# Side-chain variants of a minibinder against a MarR family protein

The binder covers a mostly helical surface of a MarR family protein from Lactobacillales, where aromatic and aliphatic side chains lie among polar groups and beside a short loop. All structures and outcomes described here are computed, and none comes from a binding measurement.

Target sequence: MSNLTQEWLNRTREQKKNLELLETRLIEESNITLNEYYVLYFLNISEEKEMRLNDLQLEIGLSQSAMSRMISRMENKNCSLIERHCCMTDRRGIYIGITKSGFLKLKSSQKIVDSIVRKFLN

Starting binder, 66 residues: MSLEDRLLAALIQLNLAFQKEQKVIEEGASDPGNPDFQRRFAEREAIYQEAGREFEEALEAVERAQ

Structure prediction before any mutation:
């Protein structure tokens, strides 16, 4: 095994640890998963605070079934972080928008993500 | 976009590229000699490596500004 391969494996191991720590913190402190954070992040940086469902799925890289379950969970009536907007002329044009509750959840979660980013700065 | 926004974006893209590569590995684990798996893995590995380079550049840019 080459030195380059071993270095890549070590970085991959560290990346897994960092992602697991981040997700544990997000679940404990904000009650969202990492993928749910990504949904809110992408919706917030989009020009209209919404994206086509298919485009959002491509960005995150989940299977269609996993994406569908996550979107439904995030639409939960008691804590609707996102909302669906249907295109009347194209059923494949379903859009997902961020709600006020979703924006507040994103902002509170951002503090946790920022703490991880700051570790890379030091 | 600020240097810190660039760094956050680069970190998110690196994490997503990692997740997508892991998904391809999981899907191909039962038949690793499959040419479709090998092509998909090679494509994902290239994307992951490029995301790593962008993250390192974004990090260096923030460090230079400090």
């Amino acid at each position: 095994m080459s030195n380059l391969t071993q270095e890549w494996l070590n970085r991959t191991r560290e990346q897994k640890k960092n992602l697991e720590l981040l997700e544990t913190r997000l679940i404990e402190e904000s009650n969202i998963t990492l993928n749910e954070y990504y949904v809110l992040y992408f919706l917030n940086i989009s020009e209209e605070k919404e994206m086509r469902l298919n485009d959002l799925q491509l960005e995150i890289g989940l299977s269609q079934s996993a994406m569908s379950r996550m979107i439904s969970r995030m639409e939960n009536k008691n804590c609707s972080l996102i909302e669906r907007h249907c295109c009347m002329t194209d059923r494949r044009g379903i859009y997902i928008g961020i709600t006020k509750s979703g924006f507040l959840k994103l902002k509170s979660s951002q503090k946790i993500v920022d703490s991880i980013v700051r570790k890379f700065l030091n | 976009m600020s240097l810190e926004d660039r760094l956050l974006a680069a970190l998110i893209q690196l994490n997503l590229a990692f997740q997508k590569e892991q998904k391809v590995i999981e899907e191909g684990a039962s038949d690793p000699g499959n040419p479709d798996f090998q092509r998909r893995f090679a494509e994902r590995e290239a994307i992951y490596q490029e995301a790593g380079r962008e993250f390192e550049e974004a990090l260096e840019a923030v460090e230079r500004a400090q």

The binder's first helix supplies most of the starting interface, meeting target residues that include Q15, Y38, Y41 and I60. Its second helix reaches target W8, F120 and L121. Each variant is made from, and compared with, the working design, meaning the best design so far. Mutations always refer to the binder.

## 1. Q19D and K23R

Together, Q19D and K23R are predicted to diminish binding greatly. In the starting design, binder Q19 hydrogen-bonds to target N35 and the I60 backbone, while binder K23 bonds to the backbone of target G61. The shorter aspartate may fail to bridge its partners, but the variant cannot be placed reliably, and neither mutation is isolated.

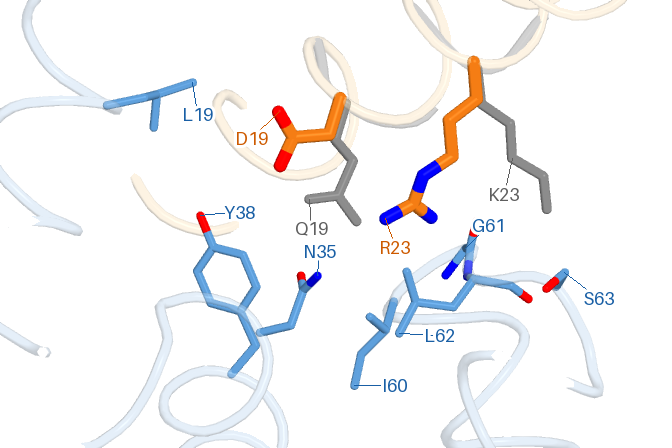
Q19D and K23R laid onto the earlier pose near target N35, I60 and G61, with old side chains gray, new ones orange and target residues blue. These views use one predicted model apiece and draw its polar contacts as dashes; only those that persist from model to model count as bonds in the text.

## 2. Q22M

Q22M leaves predicted binding about the same. The glutamine only grazes target K16, whereas methionine rests against target W8 and T12, and a salt bridge appears between binder E4 and target R118. These extra contacts bring no clear advantage, so Q22 stays.

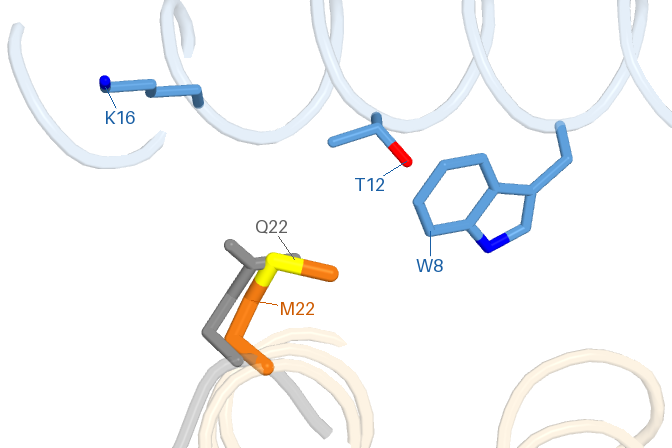
Q22M with target W8, T12 and K16.

## 3. K20A

The K20A variant is predicted to bind far worse. The lysine donates hydrogen bonds to the backbone of target L58 and E59 and lies against G61, where a helix gives way to a loop. Carbonyls exposed at a helix end suit a positive amine. Alanine cannot reach them, which plausibly explains why no dependable complex emerges.

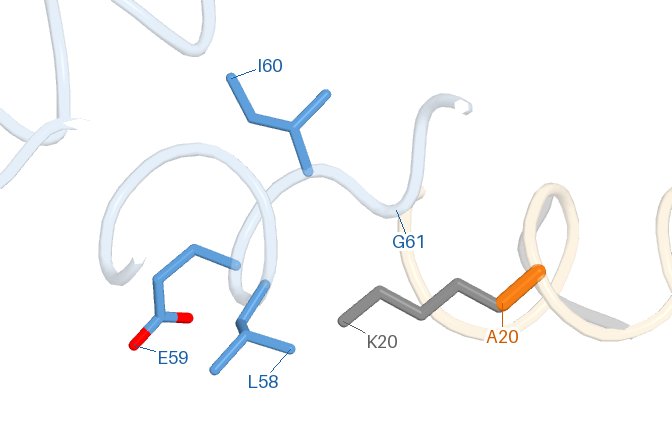
K20A superimposed on the earlier pose, beside target L58, E59, I60 and G61.

## 4. Q22E

Q22E is predicted to diminish binding sharply, leaving the binder's placement uncertain. The glutamine's faint contact with target K16 does not explain this, since lysine might be expected to welcome an acid. As methionine is tolerated, the cost may lie in introducing negative charge here.

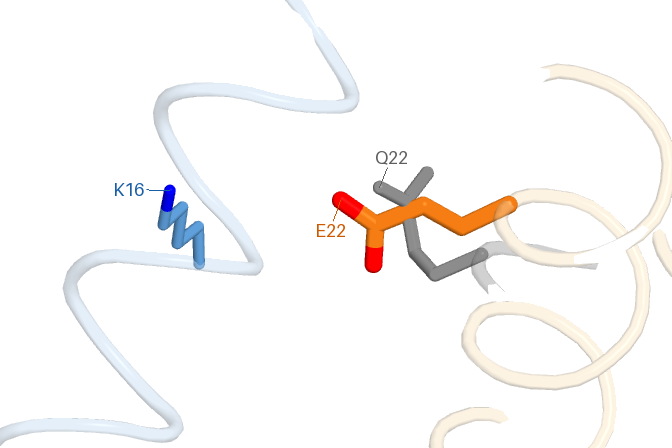
Q22E beside target K16.

## 5. L14A and L16H

With L14A and L16H, the design is predicted to bind much worse. Binder L14 hardly meets target Q15, but binder L16 sits among target Y38, F42 and I60. Polar histidine in that hydrophobic cluster is the likelier cause, although the paired change, with no trustworthy structure, cannot establish this.

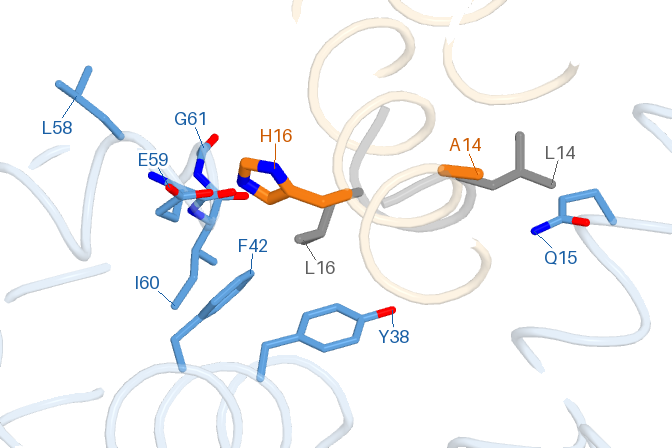
L16H and L14A laid onto the earlier pose, with target Q15, Y38, F42 and I60.

## 6. Q13R and F18Q

Combining Q13R with F18Q is predicted to diminish binding severely. Binder Q13 only skims target F42 and E59, while binder F18 covers target T12, Q15, K16 and L19. Losing the broad ring could be costly, but the variant has no convincing bound arrangement, and arginine may share the blame.

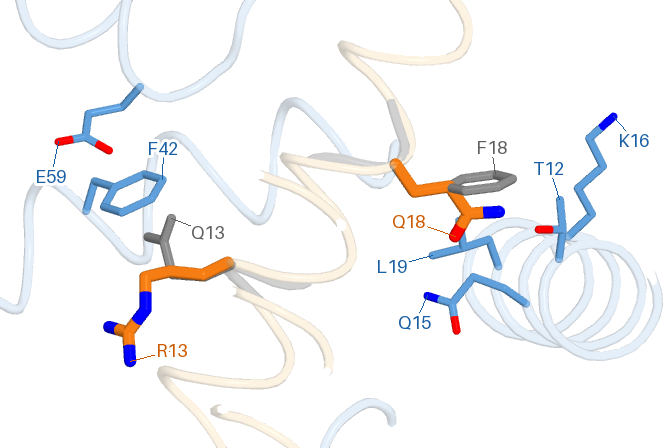
F18Q and Q13R on the earlier pose, with target T12, Q15, K16, L19, F42 and E59.

## 7. L7M and F55E

The variant carrying L7M and F55E is predicted to bind far worse. Binder L7 originally lies against target V117, and binder F55 against target F120; their replacements cannot be located with confidence. A carboxylate probably suits this nonpolar patch poorly, though its effect is not separated from that of methionine.

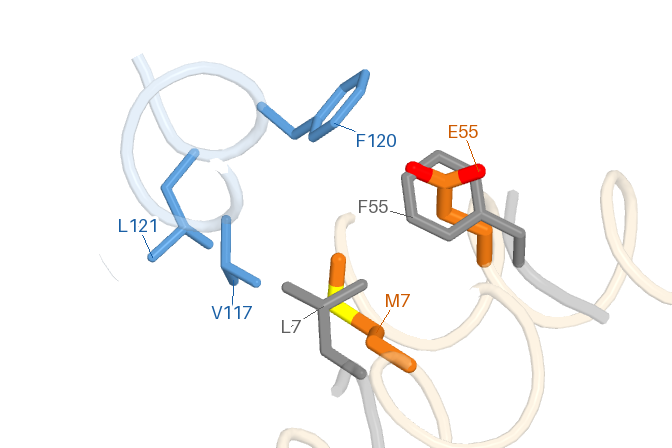
F55E and L7M overlaid on the earlier pose, near target V117, F120 and L121.

## 8. L59Y

L59Y is predicted to diminish binding. Leucine contacts both F120 and L121 of the target, whereas tyrosine keeps only L121. Binder K23 also loses its bond to the target G61 backbone, suggesting that the bulkier ring shifts how the binder sits.

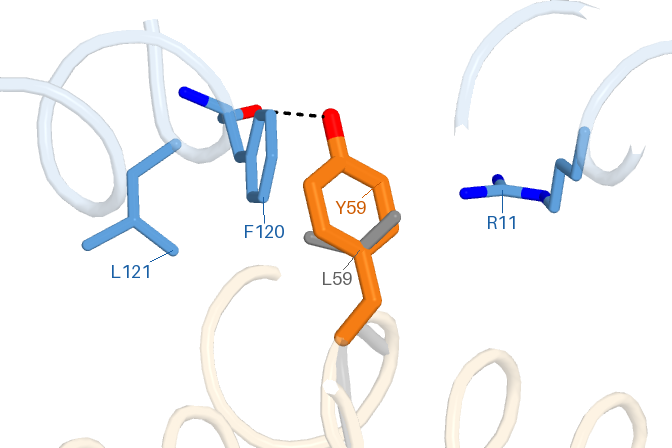
L59Y with target R11, F120 and L121, the old binder laid onto the new pose.

## 9. E63R

E63R is predicted to boost binding greatly. Glutamate scarcely reaches target F120 and L121, but arginine hydrogen-bonds to the F120 backbone. The target's last helix ends here, so its free carbonyls probably favor a long, positive donor over an acid. R63 enters the working design.

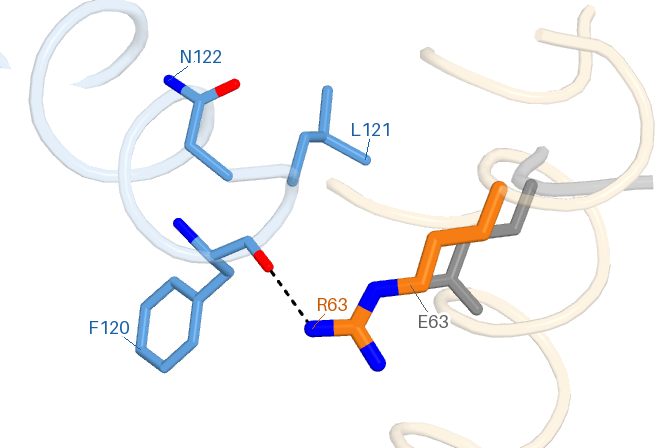
E63R with target F120, L121 and N122.

## 10. A9G and Y48F

Adding A9G and Y48F gives a variant predicted to bind much worse, with no reliable placement. Binder A9 only brushes target Y41, as binder Y48 does target Q15, so the contacts offer little explanation. Glycine may destabilize the first helix, or the tyrosine hydroxyl may matter.

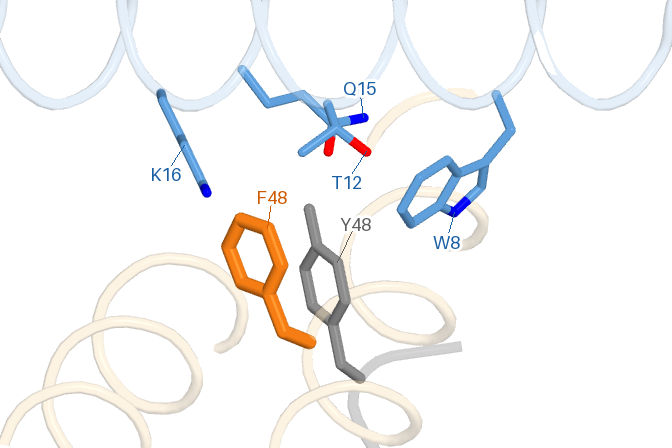
Y48F with target W8, T12, Q15 and K16.

## 11. L14N and Y48H

L14N and Y48H are jointly predicted to boost binding. Both original residues make only marginal contact with target Q15. Afterwards, binder H48 hydrogen-bonds to it, and binder N14 forms a backbone hydrogen bond with it. Better pairing of this polar residue may account for the gain, which cannot be assigned to either mutation alone. Both are carried forward.

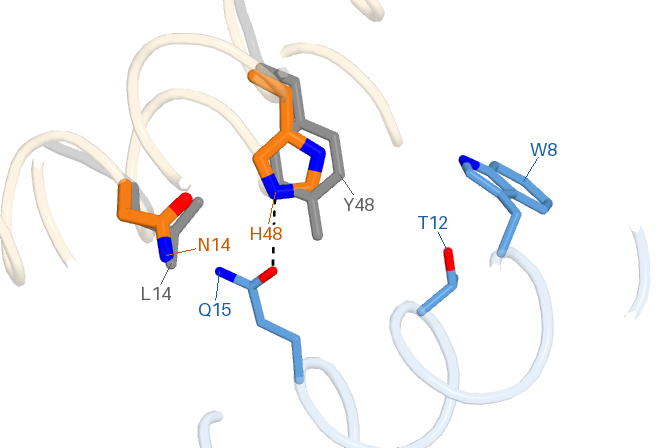
Y48H and L14N with target W8, T12 and Q15.

## 12. F18Q

On its own, F18Q is predicted to diminish binding. The ring's packing against target T12, Q15, K16 and L19 gives way to no lasting contact. Binder N14 and H48 also lose their bonds to target Q15, and binder I12 leaves target Y37. The phenylalanine thus appears to hold other interactions in register.

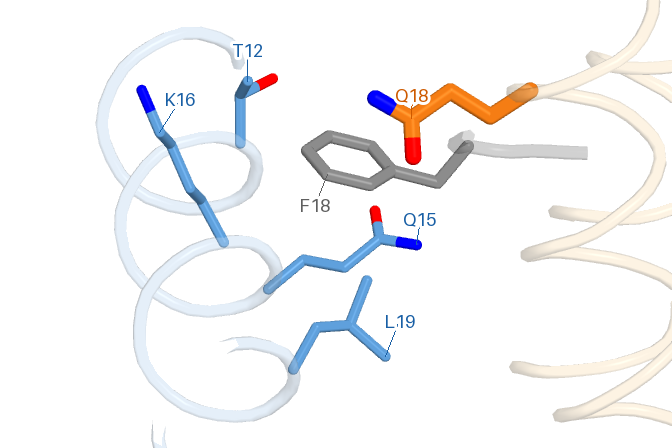
F18Q with target T12, Q15, K16 and L19.

## 13. L11F

The L11F variant is predicted to bind better. In the working design, leucine just reaches target V113 and V117; phenylalanine settles against both and against target L22, apparently filling spare hydrophobic space. Binder F18 and E21 also gain contacts with target W8. F11 joins the working design.

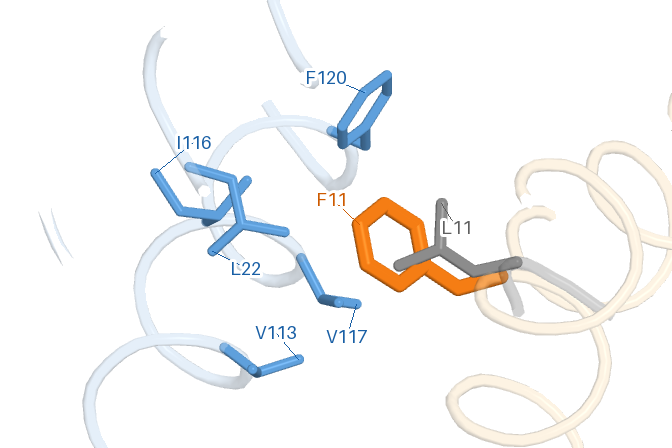
L11F among target L22, V113, I116, V117 and F120.

## 14. Q66V

Predicted binding is essentially unchanged by Q66V. The terminal glutamine grazes target L121, and valine finds no consistent partner, as expected of a peripheral site. Binder E21 and E45 each lose a contact with target R11 without evident cost. The mutation is not retained.

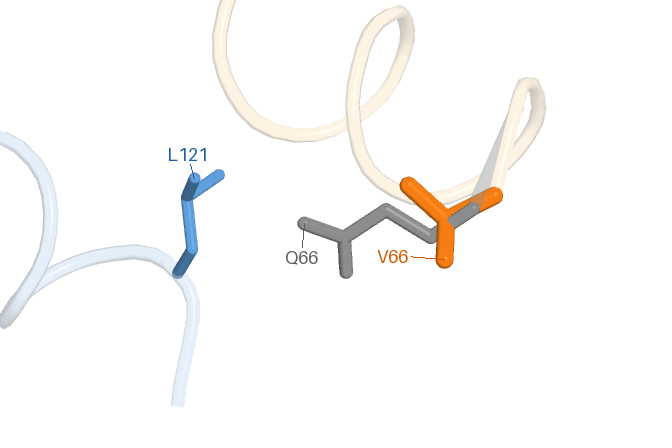
Q66V beside target L121.

## 15. E21V

With E21V, the design is predicted to bind about as well as before. Valine keeps the packing against target W8 but gives up a hydrogen bond to it and a salt bridge to target R11. New contacts, including binder I25 and F41 against target T5, may compensate. The working design keeps E21.

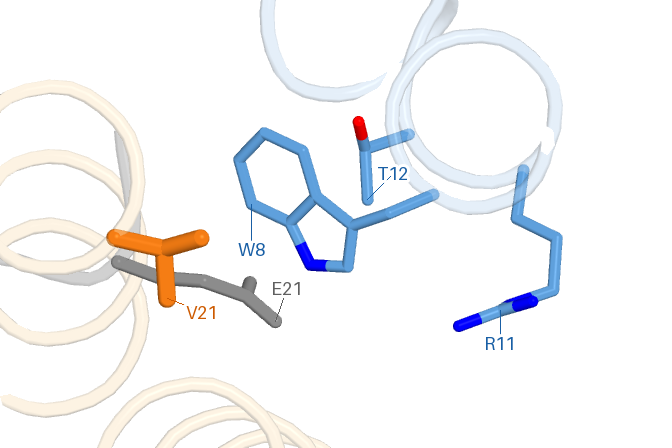
E21V with target W8, R11 and T12.

## 16. Q19V and H48K

Q19V with H48K makes little difference to predicted binding. Valine forfeits the bonds to target N35 and I60 and only skims target L19. Lysine loses the bond to target Q15 and lightly meets target W8 and T12. Binder E45 gains a hydrogen bond to target W8 as binder E21 loses one, so the contacts do not explain this tolerance. Neither mutation is kept.

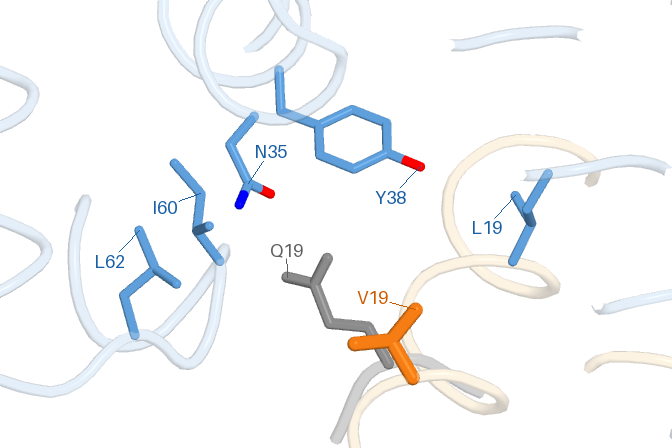
Q19V with target L19, N35, Y38 and I60.

## 17. N14Y and L59A

The pair N14Y and L59A is predicted to leave binding roughly level. Tyrosine preserves the backbone bond with target Q15 and adds packing and another hydrogen bond there. Alanine loses target F120 and scarcely reaches L121. A gain may offset a loss, or both effects may be small, and the working design stands.

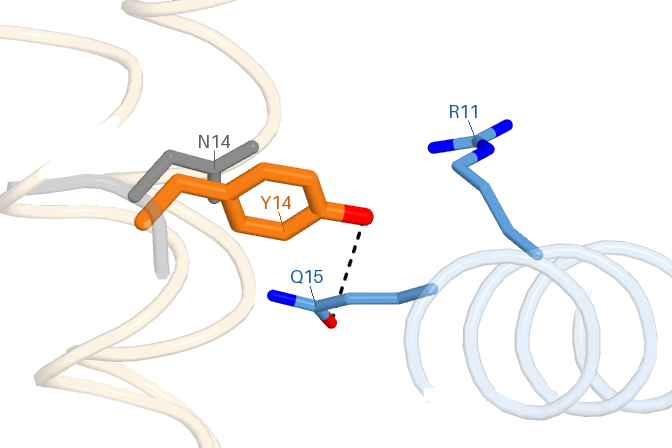
N14Y with target R11 and Q15.

## 18. E21L

E21L has no appreciable effect on predicted binding and is not adopted. Like valine, leucine rests against target W8 without glutamate's polar bonds, while binder H48 gains a hydrogen bond to that tryptophan. Both substitutions suggest that the salt bridge to target R11 is dispensable.

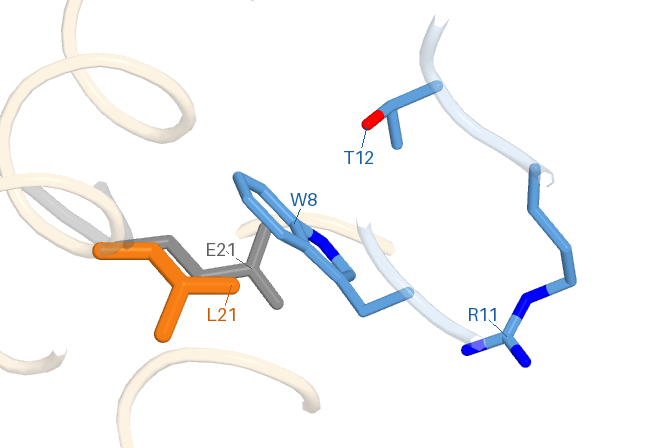
E21L with target W8, R11 and T12.

## What the target wants from a binder

The best design combines L11F, L14N, Y48H and E63R and is predicted to bind far better than the start.

Final sequence: MSLEDRLLAAFIQNNLAFQKEQKVIEEGASDPGNPDFQRRFAEREAIHQEAGREFEEALEAVRRAQ

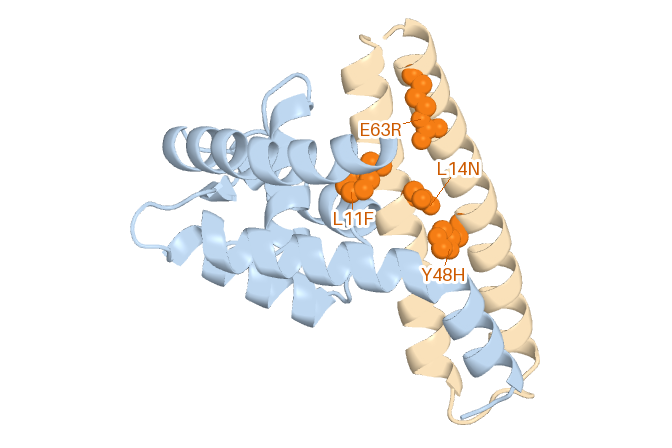
The whole final complex, with the target pale blue, the binder pale orange and side chains that differ from the start as orange spheres.

The predictions favor a hydrophobic face on the first helix: an aromatic ring at binder position 11 against target L22, V113 and V117, another at 18 along target T12 to L19, and probably a nonpolar residue at 16 against target Y38, F42 and I60. On the second helix, binder F55 and L59 cover target F120 and L121.

They also favor long, positive donors where target helices end, with lysine at binder position 20 and arginine at 63 each supported by a single mutation with a large effect. Hydrogen bonding to target Q15 from positions 14 and 48 appears useful, although these positions and 19 accept alternatives in paired changes. Positions 21 and 66 tolerate aliphatic replacements.

The predictions argue against truncating binder K20, replacing F18 with glutamine, or placing glutamate at 22 or tyrosine at 59. Less certainly, because they occur only in pairs, acids at 19 and 55, histidine at 16 and glycine at 9 are also best avoided.